Mutating a minibinder against a Chryseobacterium DUF4468 domain-containing protein

Target sequence: MRKILLLFIMTISVCLYSQDGFQYVTTSKDGTDYYYQISSDVDSNMGLYTDFWLKKGISVKKIKTKSGKYSTTGGGYFLTLMRISCLEKTYLFKNTIKYDSAGKVIGTHDFPISEEPKPVVPNSVIETIYKTVCRKE

Starting sequence of the 79-residue minibinder: MVDFDGMTISELIEAIKEFMRENPNLSPEARMTLESILTALEMVKDLDLDEESERRFIRQKAEKDGLKQVYEDVRRRNQ

Modelled complex:
Amino acid sequence: MRKILLLFIMTISVCLYSQDGFQYVTTSKDGTDYYYQISSDVDSNMGLYTDFWLKKGISVKKIKTKSGKYSTTGGGYFLTLMRISCLEKTYLFKNTIKYDSAGKVIGTHDFPISEEPKPVVPNSVIETIYKTVCRKE
Amino acid sequence: MVDFDGMTISELIEAIKEFMRENPNLSPEARMTLESILTALEMVKDLDLDEESERRFIRQKAEKDGLKQVYEDVRRRNQ
């Protein structure tokens, strides 16, 4: 009875994470959570690439100030618009937006159109997304 | 002259933060440029870029996104 209830609760929790349109990808060894959301359909590019939003959490840290009080740094997340080329197994960044824990924009960066594609590195967050988005039959 | 090509992303993040601390009177435009570059560097820091991609990324920030220009403008002002 209790083991079945615990499994049900855990399943519900996973579904709640996907309710905002972001899907969980992985948690890195340093505890950073990654989520993604498809930004555009691949069909308009003959299935050659997909644009998606990567959501990267920012770790919260407590630091001791000069006065001896603790201050919190970090928190919030990045939303980064990326492109994966399924054929080339490469990716590039298009822009990124940094949010604080209250959801306020505190940073932005537009990557230049001339940005060179980067290889998808084995055992990386991007490889996990590549395997999901670029399904192989 | 600062050699950005010899730095890792983590080293460059700390160098820019120190530069901004040492130069509290940066113009609003220079400050926005550095903060934009920091946003990009902080985002990519833990994404496991390969070595060649990391070097190209840093060079792009230095030469095309204005990092080098901000450093040179401050150096000229301080003469």

The site on the DUF4468 protein lay across strands and loops bearing Phe78, Phe93 and Phe111, with Lys56, Lys98, His109 and Lys118 around them. The binder met it with its second and third helices and the loop between. All structures and effects on binding described here were computational predictions, not experimental measurements. Mutations always refer to the binder, and each variant was built from and compared with the reference, the best design up to that point.

1. E42D/V44K ranked far worse than the starting design. Asp42 kept the salt bridge to target Lys98, and Lys44 lay against target Phe93 as valine had. A charge beside that ring may have been costly. The binder also traded contacts with target Lys118 and Pro119 for Tyr91 and Ile126, so the cause was uncertain.

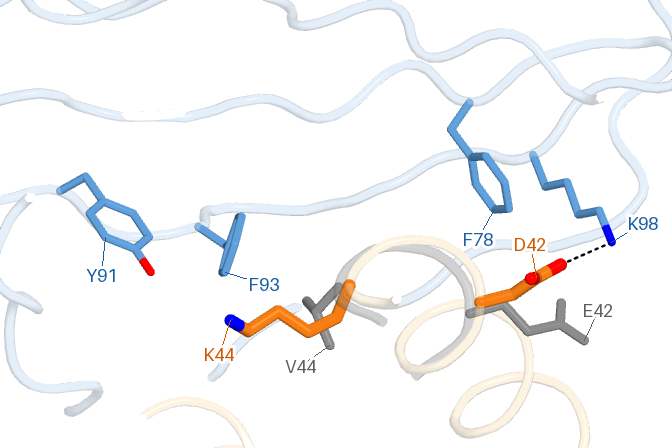
E42D/V44K near target Phe78, Phe93 and Lys98, with old side chains in gray, new ones in orange and target residues in blue. The close-ups each come from a single predicted structure, whose polar contacts are dashed; a bond that most other predictions lack is treated as absent in the text.

2. V44M/D46G was predicted to strengthen binding and became the reference. Met44, in the second helix, kept a flexible, nonpolar side chain against target Phe93. Gly46 only grazed the target, but it removed a loop carboxylate that had sat close to target Asp30. Relief of that repulsion was a plausible benefit, although the two mutations were not separated.

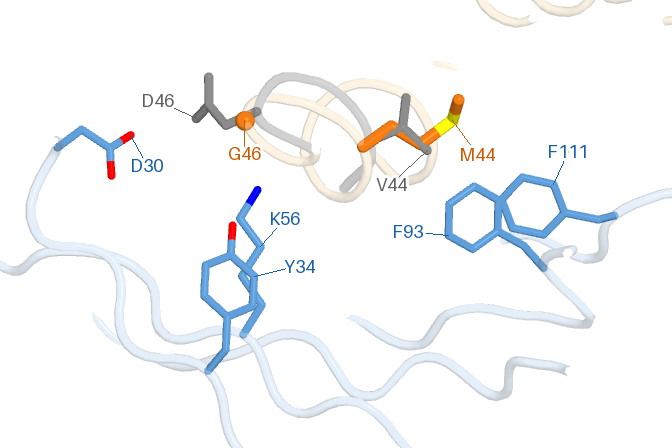
V44M/D46G with target Asp30, Tyr34, Phe93 and Phe111.

3. M43N/Q60R came out far behind in the prediction. Met43 had nestled among target Phe78, Thr80, Phe93, Thr96 and Phe111. The shorter, polar asparagine hydrogen-bonded to Thr80 but no longer reached Phe93 or Phe111, probably a poor exchange in so hydrophobic a patch. Arg60, like the glutamine before it, only brushed the target.

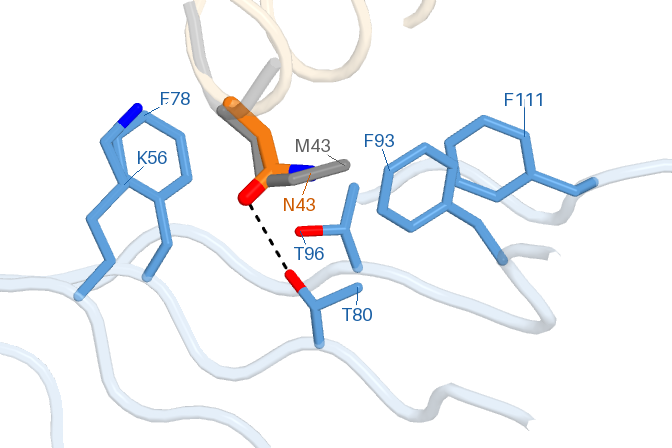
M43N among target Phe78, Thr80, Phe93, Thr96 and Phe111.

4. E51R/F57Y ranked better and was carried forward as the new reference. In the third helix, Phe57 had rested against target Phe111. Tyr57 kept that contact, also met Phe93 and Lys118, and hydrogen-bonded to Glu115. A ring tipped with a hydroxyl seemed to suit this border between aromatic and charged residues. Position 51 made no lasting contact before or after, though its charge reversal could have contributed.

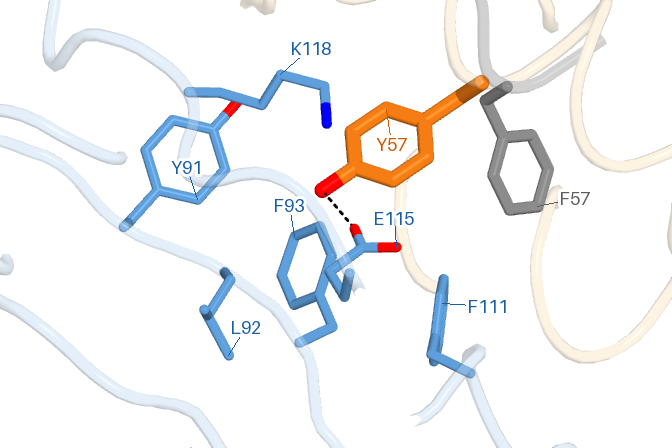
F57Y with target Phe93, Phe111, Glu115 and Lys118.

5. N25D/K45A left the ranking essentially unchanged, and the reference was kept. Position 25 had no steady contact with the target. Loop residue 45 hydrogen-bonded to target Lys56 through its backbone, which alanine did just as lysine had, suggesting that the long side chain was dispensable.

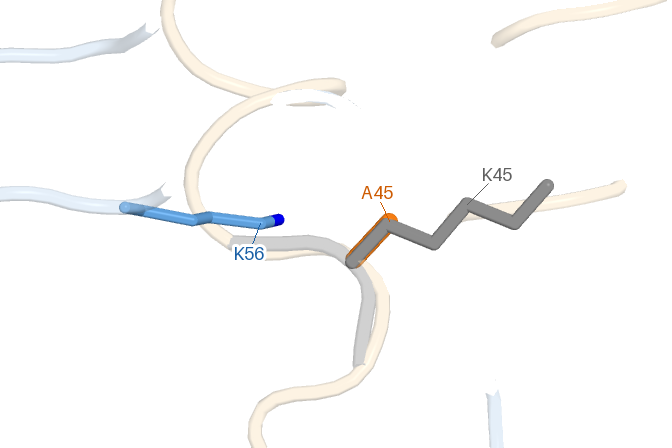
K45A beside target Lys56.

6. A40V/Y57E was predicted to weaken binding greatly. Glu57 gave up the tyrosine's aromatic contacts and its bond to target Glu115, and only skimmed Lys118. Val40 met target Phe93 and Phe111, whereas alanine had faced His109. The binder shifted, and its Ser36 lost the hydrogen bonds to target Thr108 and His109. Either the missing ring or the added bulk could have been responsible.

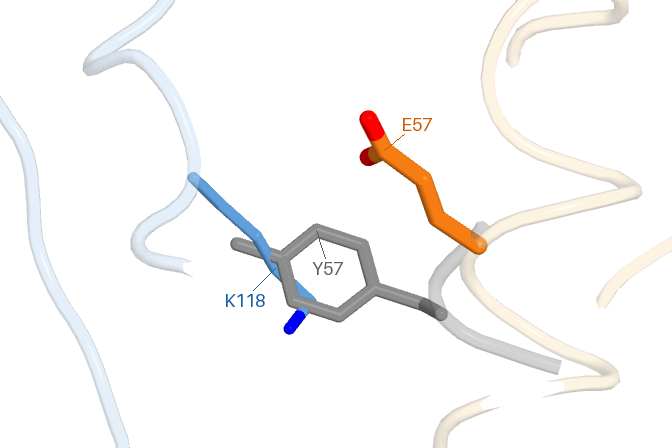
Y57E near target Lys118, with the old binder superimposed on the new pose.

7. S36L/M44R ranked far worse, and the binder could not be placed reliably. Leucine lacked the hydroxyl with which Ser36 had engaged target Thr108 and His109. Arginine put a charge where Met44, in the reference, touched target Phe93 and Phe111. Both were chemically plausible liabilities, but neither could be singled out.

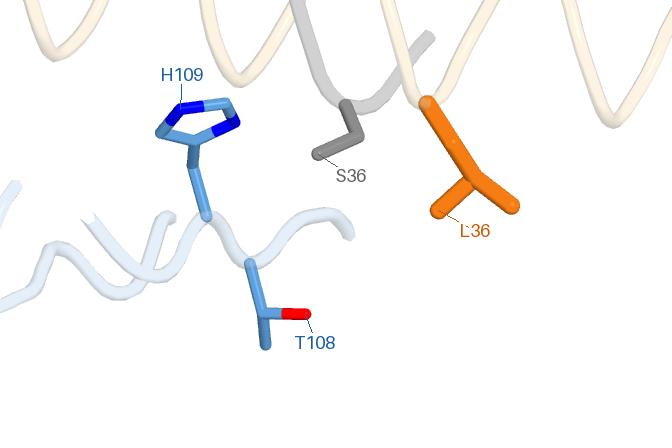
S36L near target Thr108 and His109, with the variant superimposed on the reference pose.

8. S36Q/D65Q also fell far behind in the prediction. Gln36 kept the backbone hydrogen bond to target His109 but lost serine's side-chain bonds to His109 and the Thr108 backbone. Glutamine was perhaps too long for that close geometry. Gln65 dropped aspartate's contact with His109, and the binder's loop rearranged against target Val125 and Ile126.

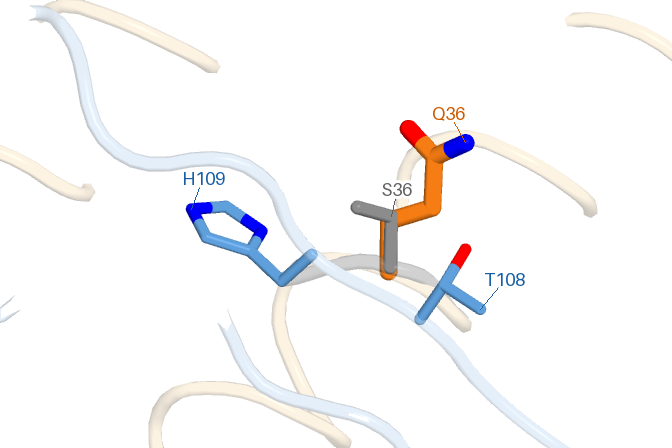
S36Q beside target Thr108 and His109.

9. With L47D/Y57F, predicted binding was much weaker and the binder adopted a different pose. Leu47 had reached from the loop to target Tyr34, Phe93, Val125 and Ile126, a nonpolar surface ill suited to a carboxylate. Asp47 lay against Asn123 instead. Phe57 lost the tyrosine's contacts and merely grazed target Pro119.

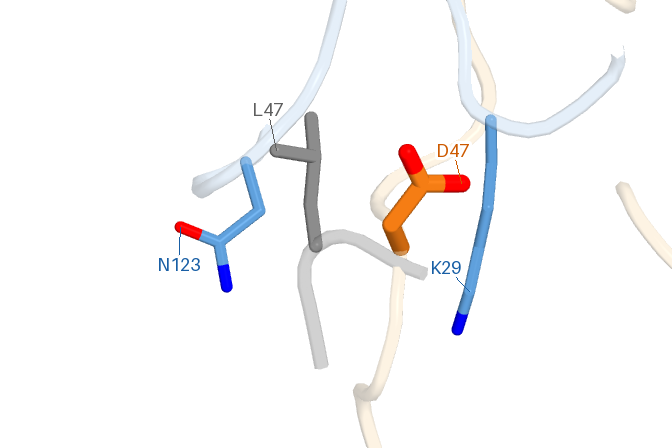
L47D with target Lys29 and Asn123, the old binder overlaid on the new pose.

10. D48E/Y57F ranked far below the reference. Asp48 had hydrogen-bonded to the backbone of target Val125, and the longer glutamate made only glancing contacts. Phe57 retained target Phe111 but lost Phe93, Lys118 and the bond to Glu115. This supported a role for the tyrosine hydroxyl, although the loop mutation may have shared the cost.

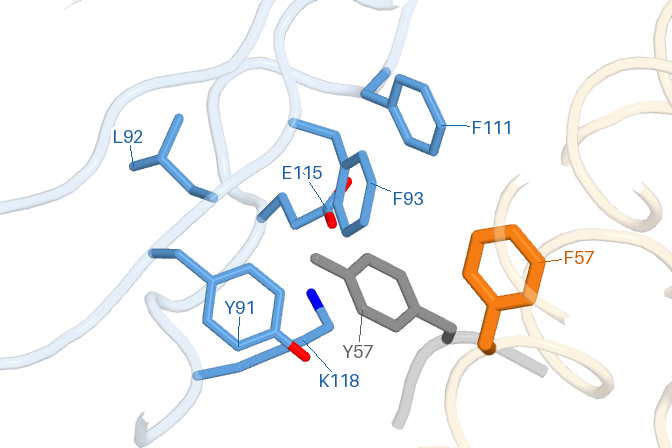
Y57F with target Phe93, Phe111, Glu115 and Lys118.

11. M44V/D50Y came out far behind, with no dependable model of the complex. Valine shortened the side chain that had spanned target Phe93 and Phe111, while tyrosine added a large ring where Asp50 had touched target Val121. Because the starting design had accommodated Val44, the tyrosine was a reasonable suspect, though an unproven one.

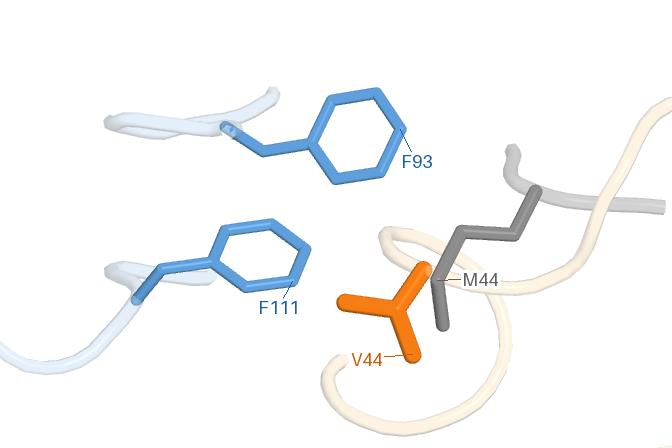
M44V near target Phe93 and Phe111, with the variant overlaid on the reference pose.

12. M43K/D50S ranked much worse and likewise gave no trustworthy binding mode. Lysine resembles methionine in length, but it would bring a charge into the target's phenylalanine cluster, near Lys56. That seemed a likelier problem than the small serine beside target Val121, but no contacts were available to confirm it.

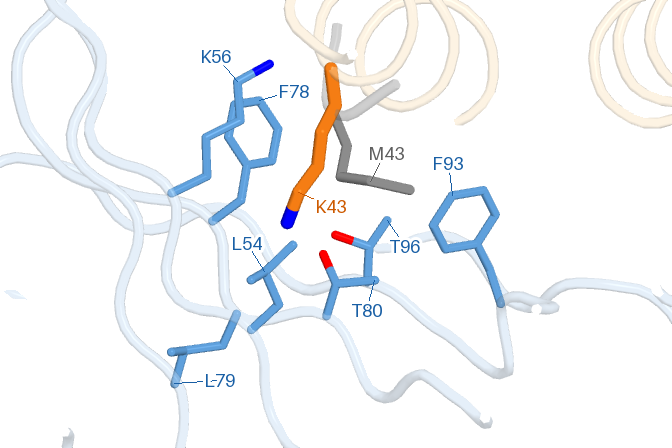
M43K among target Lys56, Phe78, Thr80 and Phe93, with the variant placed in the reference pose.

13. T39N/D48L was predicted to weaken binding sharply, and the binder's position became uncertain. Thr39 had fitted against target Gly107 and Thr108, where asparagine would offer a different, more polar shape. Leu48 could not reproduce aspartate's side-chain hydrogen bond to the target Val125 backbone. Either change might have unsettled the complex.

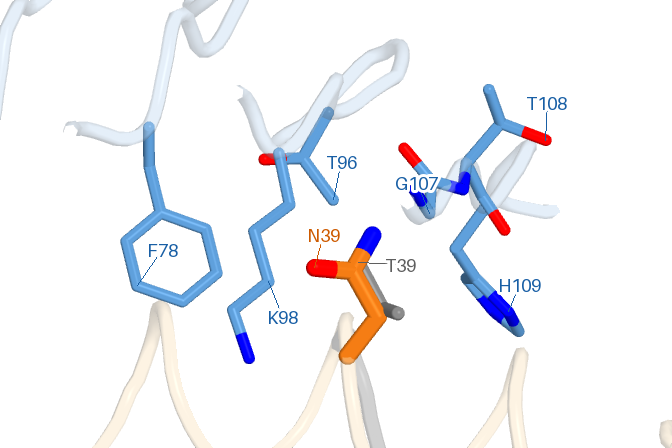
T39N near target Lys98, Gly107 and Thr108, with the variant placed in the reference pose.

14. E42Q/L49A ranked far worse, and the pose shifted. Glu42 had lain against target Phe78 and formed a salt bridge with Lys98, whereas neutral Gln42 only hydrogen-bonded to Lys56. Residue 49 touched the target lightly as either leucine or alanine. The lost charge pair may have mattered, although the leucine could also have supported the binder's own loop.

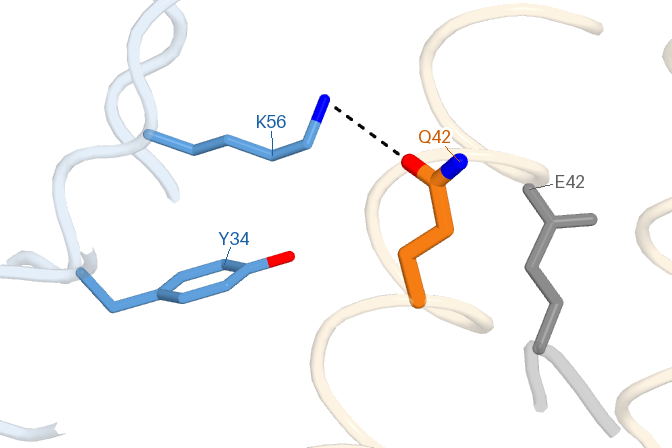
E42Q with target Tyr34 and Lys56, the old binder superimposed on the new pose.

15. A40L/M43Y finished far behind in the prediction. Leu40 added target Phe111 to alanine's contact with His109. Tyr43 still met target Phe78 and Phe93 and hydrogen-bonded to Thr80, but lost Thr96 and Phe111. The binder moved, and its residues 42, 43 and 45 lost their backbone bonds to target Lys56. The larger side chains probably crowded the helix out of position.

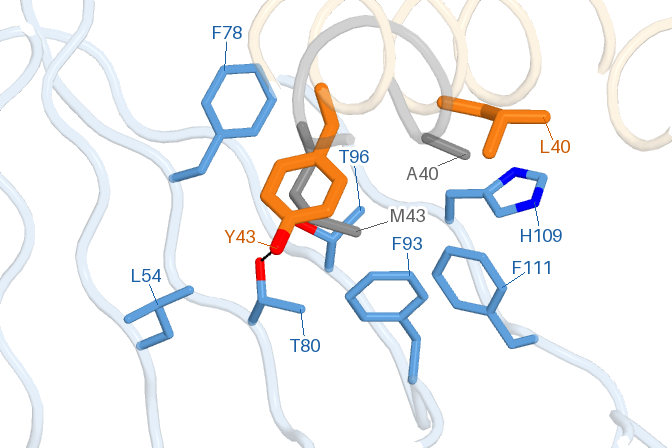
M43Y/A40L with target Phe78, Thr80, Phe93, His109 and Phe111.

16. A40P/M43Q ranked worse, though by less than the other variants at position 43. Glutamine, close to methionine in shape, kept its contacts except target Phe111. Pro40 still touched target His109, but binder Ser36 lost its hydrogen bonds to Thr108 and His109. Proline cannot donate the helical hydrogen bond to the residue one turn earlier, so it may have distorted this segment.

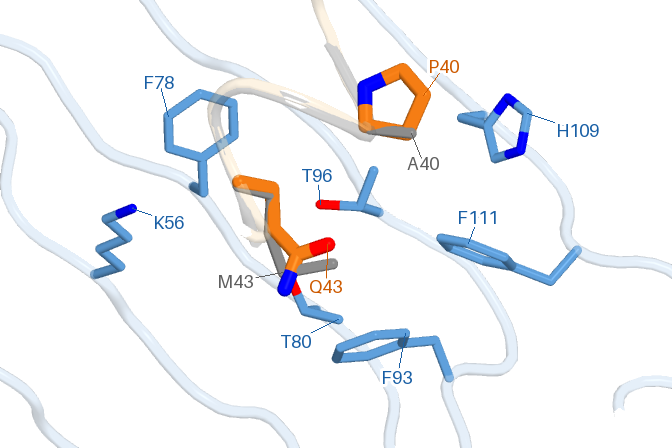
M43Q/A40P with target Phe78, Phe93, His109 and Phe111.

17. S36A/A40V was predicted to weaken binding markedly, and the binder settled into a different pose. Ala36 touched target Thr96 and His109 without any of serine's hydrogen bonds. Val40 again left target His109 for Phe93 and Phe111, as in variant 6, which suggested that extra bulk here displaced the helix.

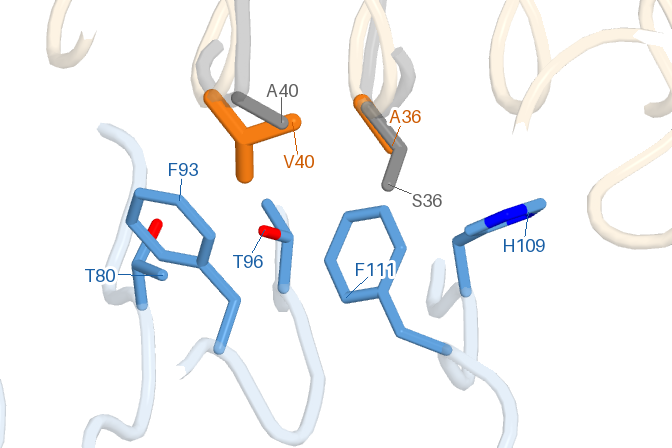
S36A/A40V with target Phe93, Thr96, His109 and Phe111, the old binder overlaid on the new pose.

The best design overall was variant 4, carrying V44M/D46G/E51R/F57Y. It ranked better than the starting design, and its interface was predicted with confidence.

Final sequence: MVDFDGMTISELIEAIKEFMRENPNLSPEARMTLESILTALEMMKGLDLDRESERRYIRQKAEKDGLKQVYEDVRRRNQ

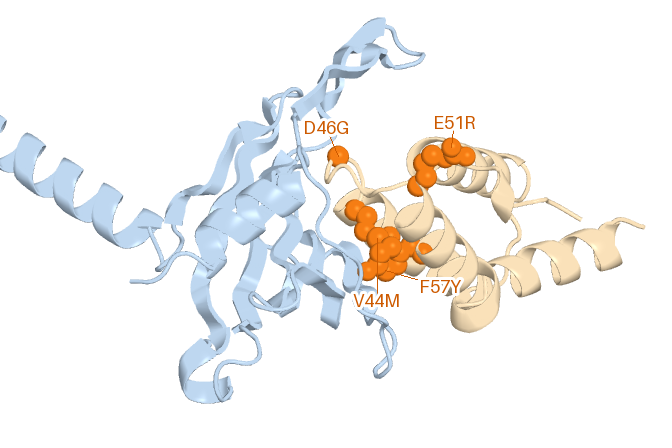
The final complex, with the target in pale blue, the binder in pale orange and the side chains that differ from the start as orange spheres.

Since mutations came in pairs, the preferences at single positions remain inferences. The predictions favored a nonpolar center: binder Met43 among target Phe78, Phe93 and Phe111, Met44 beside it, and Leu47 against target Tyr34, Val125 and Ile126. At the edge of this patch they favored binder Tyr57, with its ring against the phenylalanines and its hydroxyl bonded to target Glu115.

Around the center, they favored closely fitting polar groups: binder Ser36 and Thr39 along target Gly107 to His109, Glu42 paired with target Lys98, and Asp48 bonded to the target Val125 backbone. Binder position 40 did best as a small alanine, while positions 25 and 45 tolerated change. The predictions argued against a charge at binder positions 43, 44 or 47, a polar replacement for Met43, bulk or proline at 40, loss of the hydroxyl at 36 or 57, and an acidic residue at 46 facing target Asp30.